An arginine sits on one of the target's helices, offering a positive charge beside a stretch of hydrophobic side chains. The target is a VapC family toxin from a type II toxin-antitoxin system of Bacillota, and the binder is a 69-residue minibinder.

Target sequence: MGRLTMTGIYMAGRKVFIDTGAWIALALRHDEYHETAKAVFKAMVACRVVQVTSNLIISETYTFIRYNVNYHTALRFLESIKKAENMNFLQVVYSTPEIEREALRLIKKYCDQTISYVDAVSFVILAQQPDIKDVFTFDSHFFLTSKNILRAD

Starting binder: DDEEIKKAFDEMLEEVEEELEEEDDDEDDDDKDDERPILLLLIAMKLMSRYGGSPEARRLLDEIFDRMD

Here is the predicted structure of the unmutated complex.
């Protein structure tokens, strides 16, 4: 169990992986975790971390917002992600056939866990990029990754 | 220099509200309230990328997150 701290640790250039639940909590003011997510994201941008996510996470987040909120908010999310990527605030890892074959292997290995396909791809990305040390998520399955899960303090 | 940062911040906020008005014929005020937090996340990233060494930028960051409600 880890956390992002502001107690004098300089984190500029550090990479933080952001999953679907974290994006939803940030984007939707009525989400149960909105206040916690705001605190974590504020600390991340204050420390000038590099944000990392995946194309599958973006797809899952868009779909959630489109079905549970409205068209305009879902579109705004996609456009803002694209702007953040173009400004190099956010890196989007696109899954490849090789990543997805390894994700299938993880799904079979963890057959007793209720991990989603998007989670499995995320775990492969995290395993392949050791410089991503931190994860912004509310999903406890990310403990399987040995990465530090960010907490607000 | 704090005045320059505050002016840039105010311009970023004006751009947010202008952008919300541009797509408006079928949008209501609740839809704009749902979109505003997303645009404000982008403003937070822009502010800290450009002015992150400044105490004024840090104070304005607090204001951004207060506006997400």
């Amino acid at each position: 169990m880890g956390r992002l701290t502001m107690t004098g640790i300089y984190m500029a250039g550090r990479k933080v992986f952001i999953d679907t639940g974290a994006w939803i909590a940030l984007a939707l003011r009525h989400d149960e975790y909105h206040e916690t997510a705001k605190a974590v994201f504020k600390a991340m941008v204050a420390c000038r971390v590099v944000q990392v996510t995946s194309n599958l996470i973006i797809s899952e987040t868009y779909t959630f917002i489109r079905y549970n909120v409205n068209y305009h908010t879902a579109l705004r999310f996609l456009e803002s992600i694209k702007k953040a990527e173009n400004m190099n605030f956010l890196q989007v890892v696109y899954s490849t056939p090789e990543i997805e074959r390894e994700a299938l292997r993880l799904i079979k290995k963890y057959c007793d866990q209720t991990i989603s396909y998007v989670d499995a791809v995320s775990f492969v990305i995290l395993a392949q990029q050791p410089d991503i040390k931190d994860v912004f998520t509310f999903d406890s399955h990310f403990f399987l990754t040995s990465k530090n899960i960010l907490r607000a303090d | 220099d704090d005045e320059e940062i505050k002016k840039a911040f105010d311009e970023m906020l004006e751009e947010v509200e202008e952008e919300l008005e541009e797509e408006d014929d079928d949008e209501d005020d609740d839809d704009k309230d749902d979109e505003r937090p997303i645009l404000l996340l982008l403003i937070a990233m822009k502010l800290m990328s450009r002015y992150g060494g400044s105490p004024e930028a840090r104070r304005l960051l607090d204001e951004i997150f207060d506006r997400m409600d």

Every structure and outcome here comes from a model, and none has been checked by experiment. That arginine is the target's Arg76, and the binder's second helix lies against it, flanked by the first and third. Each step edits the binder and is compared with the baseline, the best design so far.

## Step 1: Glu35His/Ile38His

Binder Glu35 forms a salt bridge with target Arg76 and rests against His72, while binder Ile38 packs against target Ala27, Arg76 and Phe77. What happens if both become histidine?

The predicted effect is neutral, and the baseline stays. His35 still leans on Arg76 without the salt bridge, and His38 trades the old packing for a hydrogen bond to target Ser80. Binder Glu27 replaces Glu19 as a partner for Arg76, so the new contacts may offset the losses.

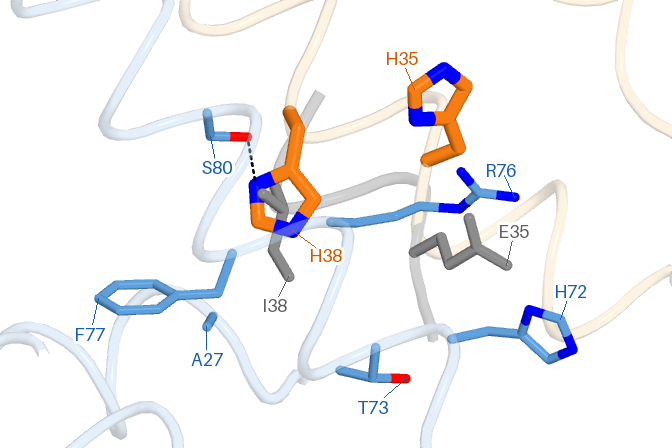
Glu35His/Ile38His near target His72, Arg76, Phe77 and Ser80, with old side chains in gray, new ones in orange and target residues in blue. Only one of the repeated predictions is pictured each time, with dashes for its possible hydrogen bonds; the text follows the consensus of the predictions, so the two can differ.

## Step 2: Asp26Glu

Asp26, in a binder loop, has no lasting contact with the target. Does the longer reach of Asp26Glu matter?

The prediction is essentially unchanged. Glu26 finds no steady partner either, and the edit is dropped.

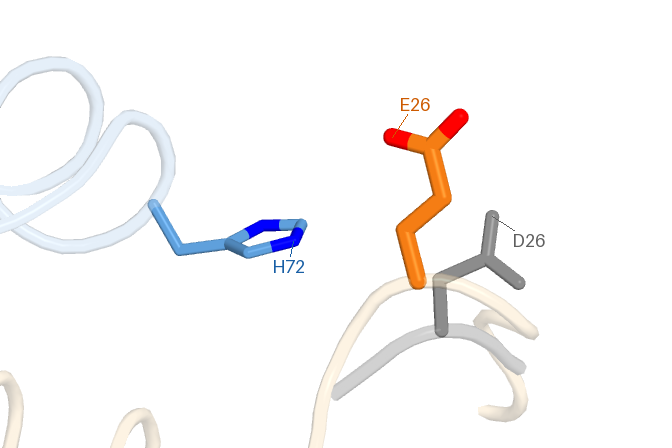
Asp26Glu, with target His72.

## Step 3: Ile38Asn/Leu42Met

Along the binder's second helix, Ile38 meets target Ala27, Arg76 and Phe77, and Leu42 meets target Lys83, Ala84 and Phe89. How does Ile38Asn/Leu42Met fare?

The predicted effect is strongly negative, and both edits are discarded. Asn38 only grazes target Ser80, while Met42 packs against Ser80, Lys83 and Ala84 but leaves Phe89. The binder also loses salt bridges to target Lys83 and Arg29. Asparagine may supply neither isoleucine's packing nor histidine's hydrogen bond, though either edit could be responsible.

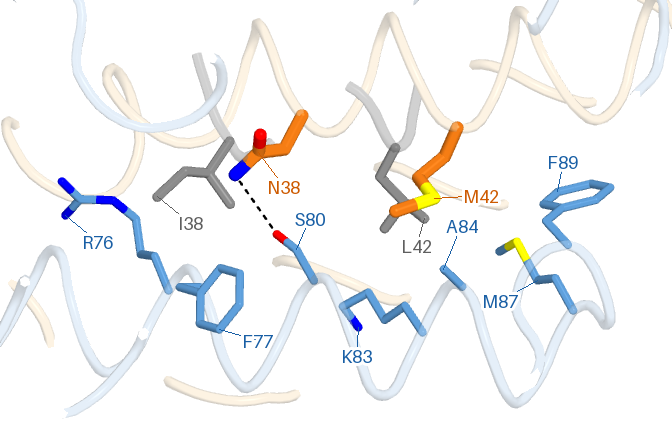
Ile38Asn/Leu42Met, with target Arg76, Phe77, Ser80, Lys83, Ala84 and Phe89.

## Step 4: Asp29Glu

Binder Asp29, early in the second helix, makes no steady target contact. What does Asp29Glu do?

Its predicted effect is neutral, so the baseline holds. Glu29 keeps the same charge and still has no partner on the target.

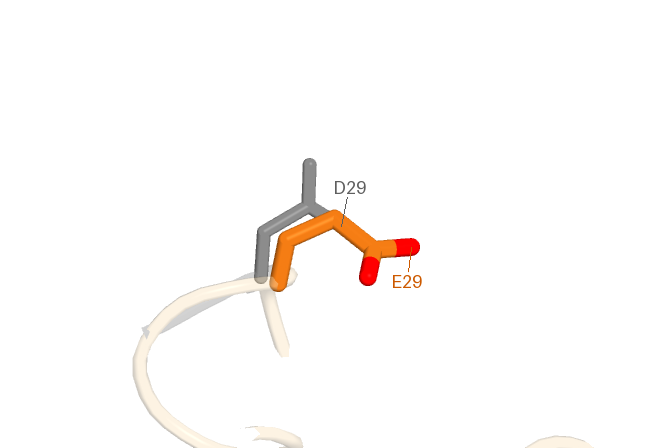
Asp29Glu, with no target residue near enough to draw.

## Step 5: Glu23Arg

In the binder's loop, Glu23 lies close to the like charge of target Glu79. What follows from reversing its charge with Glu23Arg?

The design is predicted to do about as well as before, and the edit is not kept. Arg23 packs against target His72 and hydrogen-bonds to it, but binder Glu27 loses its own contact there. One contact may simply replace another.

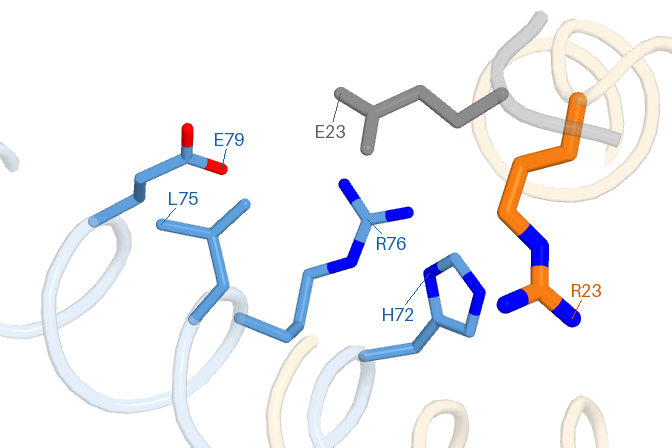
Glu23Arg, with target His72, Leu75, Arg76 and Glu79.

## Step 6: Leu39Phe/Ala44Leu

On the binder's second helix, Leu39 rests against target Arg76, and Ala44 just brushes target Val45. What comes of enlarging both with Leu39Phe/Ala44Leu?

A strongly negative effect is predicted, and the baseline stands. The model no longer places the binder with confidence, so there are no reliable new contacts to read. Extra bulk could crowd the interface or the binder's own core, but the two edits cannot be judged separately.

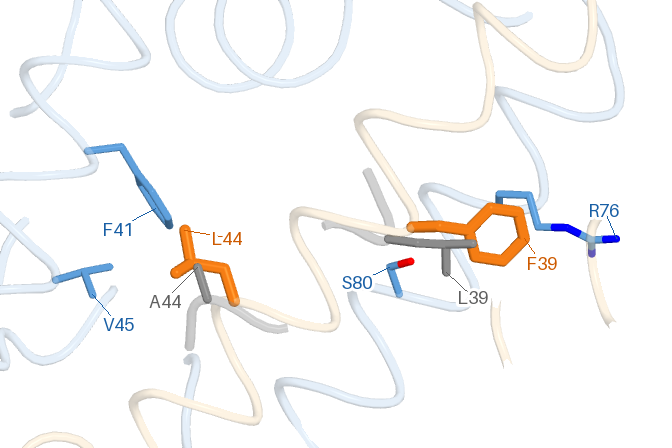
Leu39Phe/Ala44Leu, with target Phe41, Val45, Arg76 and Ser80.

## Step 7: Glu19Ala

From the binder's first helix, Glu19 forms salt bridges with target Arg76 and Lys83. How does the design respond to Glu19Ala?

The predicted effect is negative, so glutamate stays. Ala19 hardly reaches Arg76 and has no charge to offer either residue. Farther away, binder Asp33 and Asp34 lose their bonds to target Arg29. An acid between two basic side chains probably helps hold the binder in position.

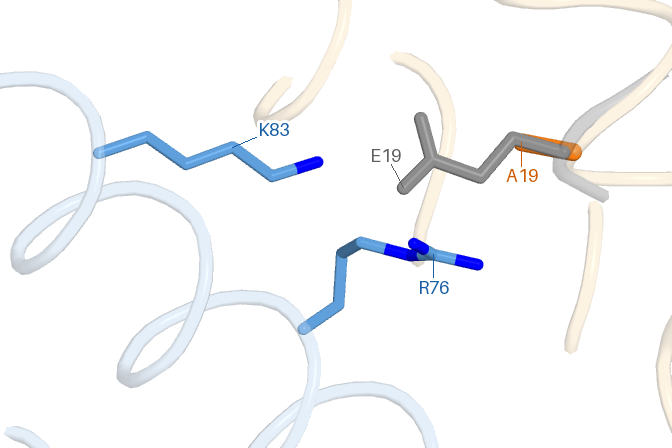
Glu19Ala, with target Arg76 and Lys83.

## Step 8: Asp33Glu

Binder Asp33 is linked to target Arg29 by a backbone hydrogen bond. Does lengthening it with Asp33Glu make a difference?

The predicted effect is negligible, and the edit is set aside. Glu33 keeps the same bond, which probably depends little on side-chain length.

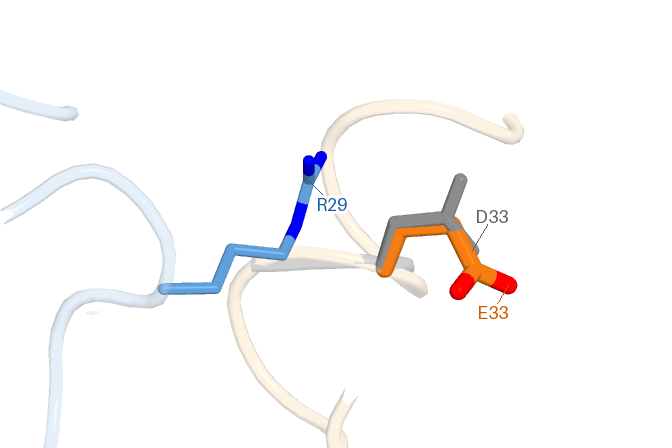
Asp33Glu, with target Arg29.

## Step 9: Pro37Asn

Pro37 lies within the binder's second helix, lightly touching target Leu26, Ala27 and Arg29. What is the result of Pro37Asn?

The predicted effect is positive, and this design becomes the baseline. Asn37 itself only skims target Arg29 and His34, but its neighbors rearrange. Binder Asp30 gains a salt bridge and a backbone hydrogen bond to Arg29, Asp33 trades its bond to Arg29 for packing, and Asp34 leaves target Asn70 and Thr73. Proline lacks the backbone NH that a helix uses for hydrogen bonding, so replacing it may let this segment settle better against the target.

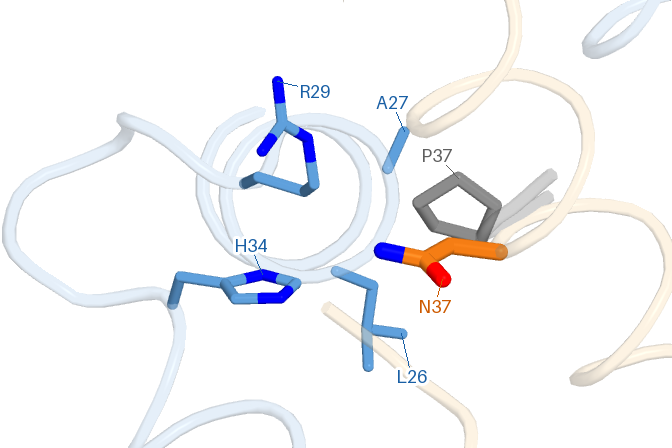
Pro37Asn, with target Leu26, Ala27, Arg29 and His34.

## Step 10: Glu35Met

Binder Glu35 packs against target His72 and Arg76 and pairs with the arginine's charge. What if Glu35Met puts a nonpolar chain of similar length there?

Here the predicted effect is negative, and Glu35 is retained. Met35 packs against His72, Thr73 and Arg76, but the salt bridge is gone, as are hydrogen bonds to target Arg29 and His34 elsewhere. Packing alone seems a poor substitute. Histidine may have been tolerated in step 1 because it is polar, or because Glu27 took up a bridge to Arg76.

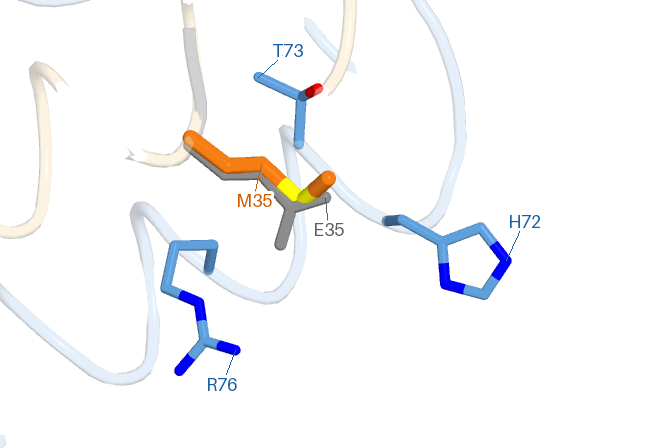
Glu35Met, with target His72, Thr73 and Arg76.

## Step 11: Glu23Lys/Asp33Asn

In the current baseline, binder Glu23 forms a salt bridge with target Arg76, and Asp33 lies against target Arg29. What happens when Glu23Lys/Asp33Asn removes both acids?

The predicted effect is neutral, and neither edit is carried forward. Lys23 has no steady contact, while Asn33 packs as aspartate did. The loop's salt bridge appears dispensable, perhaps because other binder acids lie near Arg76.

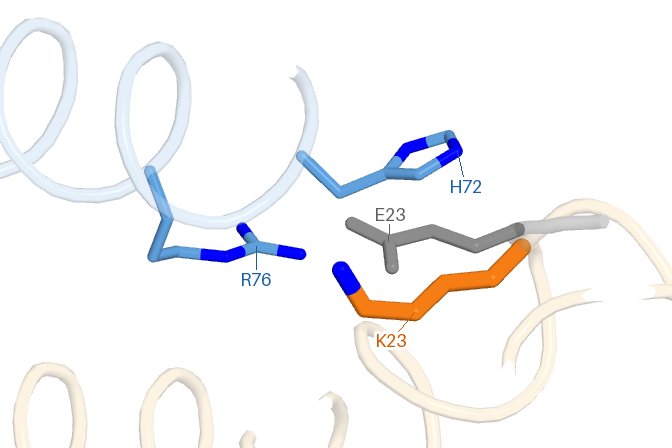
The Glu23Lys edit, with target His72 and Arg76.

## Step 12: Asp34Leu/Met48Gln

Binder Asp34 touches target Leu28 and holds Arg29 through a salt bridge and a hydrogen bond to its backbone. Farther along the helix, Met48 packs against target Val45 and Ala46. Where does Asp34Leu/Met48Gln lead?

The effect is predicted to be negative, and the pair is dropped. The binder shifts, with Leu34 against target Leu28, Asn68 and Val69. Gln48 meets target Phe41, Met44 and Val45 and hydrogen-bonds to the backbone of Val49. Binder Glu19 and Glu23 lose salt bridges to Lys83 and Arg76, respectively. Giving up the hold on Arg29 could explain the shift, but so could placing a polar group on a hydrophobic patch.

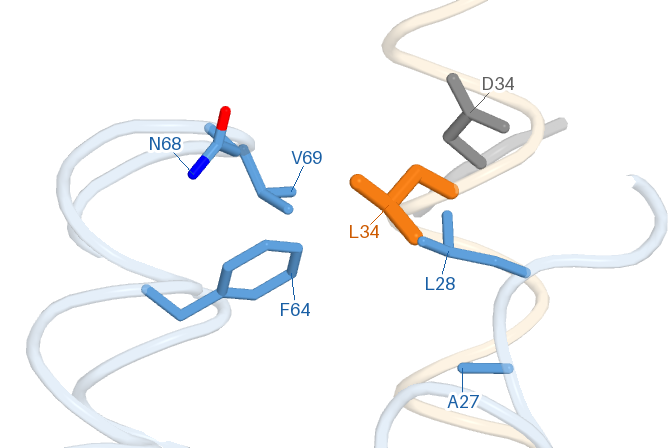
Asp34Leu, with the old binder laid onto the new pose, near target Leu28, Asn68 and Val69.

## Step 13: Glu23Tyr

Binder Glu23 pairs with target Arg76 from the loop. How does an aromatic ring, introduced by Glu23Tyr, compare?

No real change is predicted, and the baseline remains. Tyr23 makes no lasting contact. With arginine and lysine also tolerated, this position seems to contribute little.

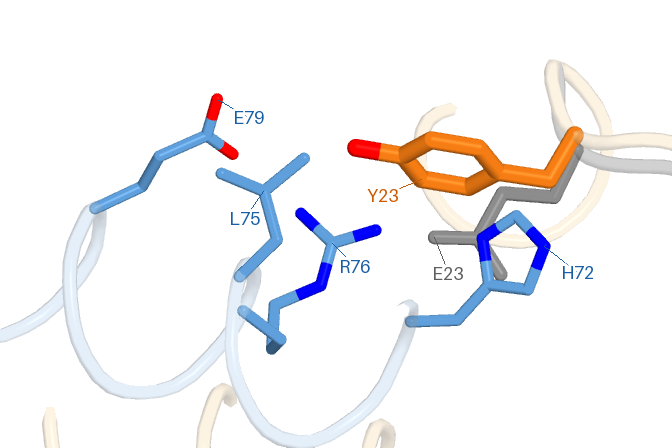
Glu23Tyr, with target His72, Leu75, Arg76 and Glu79.

## Step 14: Lys46Tyr/Asp62Glu

Binder Lys46 lies against target Met87 and Phe89, and Asp62, on the third helix, forms a salt bridge with target Lys42. What does Lys46Tyr/Asp62Glu change?

The predicted effect is neutral, so the pair is not adopted. Both new residues keep their predecessors' partners, amid scattered gains and losses elsewhere. A tyrosine ring can plausibly cover the same surface as lysine's hydrocarbon stem, and either acid can reach Lys42.

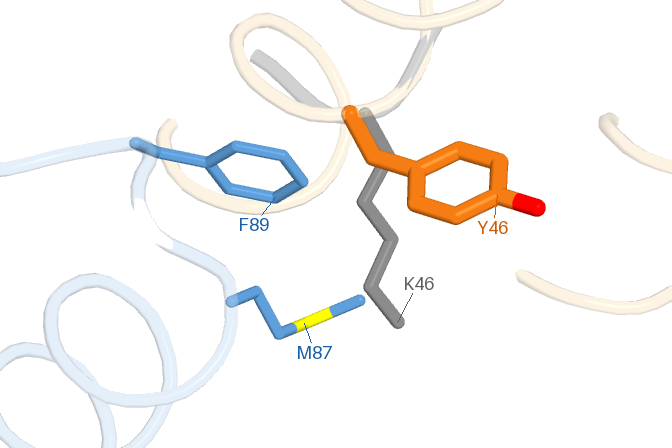
The Lys46Tyr edit, with target Met87 and Phe89.

## Step 15: Asp24Ser

Asp24, in the binder's loop, makes only glancing contact with target His72. Does Asp24Ser alter the picture?

The prediction stays about level, and so the baseline is unchanged. Ser24 has no steady contact, and there was probably little to lose.

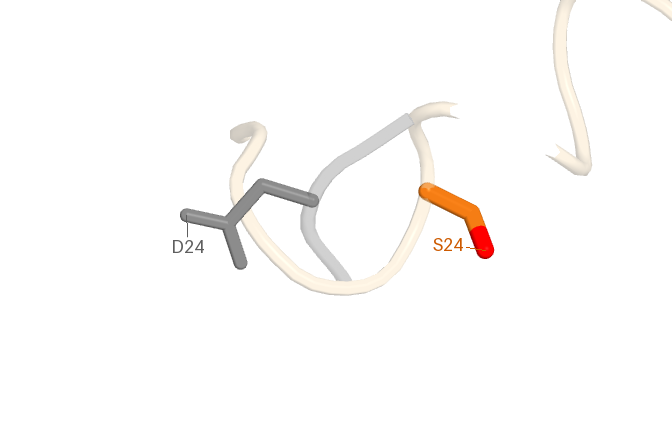
Asp24Ser, with the old binder laid onto the new pose and no target residue near enough to draw.

## Step 16: Asp33Ala/Asp69Gln

Binder Asp33 rests against target Arg29. At the binder's C-terminus, Asp69 also touches Arg29, hydrogen-bonds to target His34 and pairs with target Lys38, while lying near the like charge of the target's Glu35. What is the outcome of Asp33Ala/Asp69Gln?

The predicted effect is positive, and both edits enter the baseline. Ala33 still packs against Arg29. Gln69 makes a backbone hydrogen bond with His34, and binder Met68 gains one with Lys38. Relief of repulsion from the target's Glu35 may outweigh the lost salt bridge, and alanine generally suits a helix better than aspartate. Neither edit is tried alone, so the credit cannot be divided.

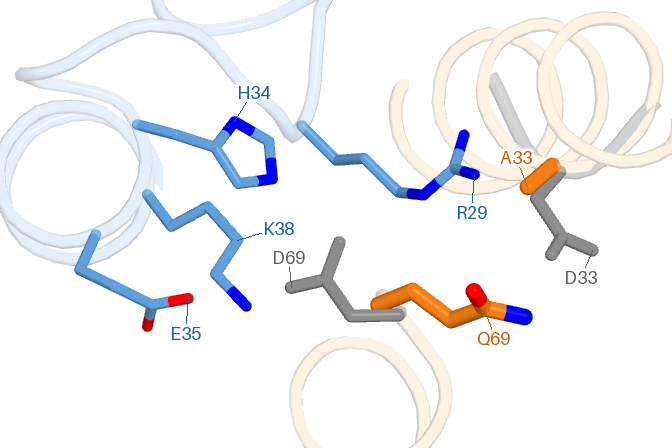
Asp33Ala/Asp69Gln, with target Arg29, His34, Glu35 and Lys38.

## Step 17: Ile38Leu

Binder Ile38 packs against target Ala27, Arg76 and Phe77. Does moving its branch point with Ile38Leu matter?

The predicted effect is neutral, and isoleucine stays. Leu38 touches the same residues, suggesting that exact shape is not critical here.

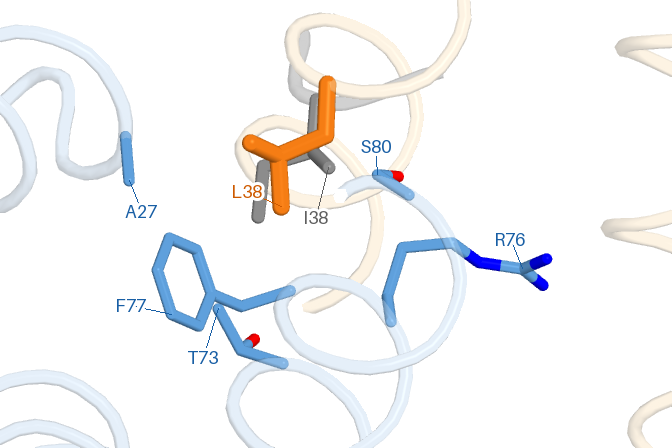
Ile38Leu, with target Ala27, Thr73, Arg76, Phe77 and Ser80.

## What this target wants

The best design carries Asp33Ala/Pro37Asn/Asp69Gln. It is predicted to be far better than the start, with a confidently modelled interface.

Final binder: DDEEIKKAFDEMLEEVEEELEEEDDDEDDDDKADERNILLLLIAMKLMSRYGGSPEARRLLDEIFDRMQ

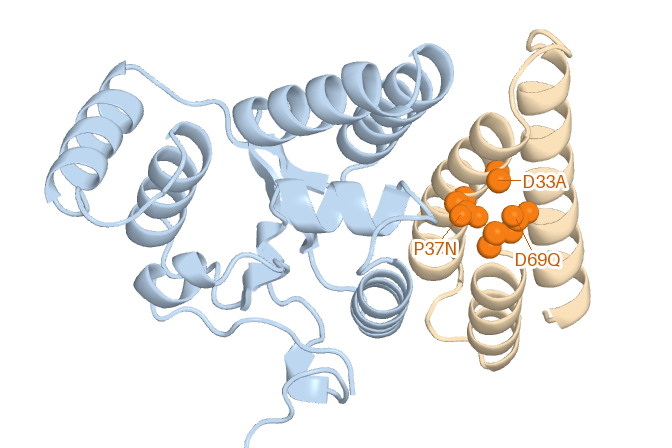
The whole final complex, with the target in pale blue, the binder in pale orange and the side chains that differ from the start as orange spheres.

The predictions favor a largely hydrophobic center. Binder Ile38, Leu41, Leu42, Met45, Met48, Leu61 and Phe65 cover a target surface that includes Leu26, Phe41, Val45, Phe77, Ala84 and Phe89, though several of these binder positions are never varied. Position 38 accepts leucine, or histidine alongside His35.

Around that center, the predictions favor acids facing the target's basic residues: Glu19 at Arg76 and Lys83, Glu35 at Arg76, Asp30 and Asp34 at Arg29, and an acid at position 62 for Lys42. The single edits Glu19Ala and Glu35Met give the clearest evidence. Asparagine is preferred to proline at binder position 37, as is the uncharged combination of Ala33 and Gln69 to the original aspartates. Binder positions 23, 24, 26 and 29 tolerate every replacement tried.

The predictions argue against stripping the acids from Glu19 or Glu35, against enlarging Leu39 and Ala44 together, and against the pairs Ile38Asn/Leu42Met and Asp34Leu/Met48Gln, each of which puts a polar amide where a hydrophobic side chain packed.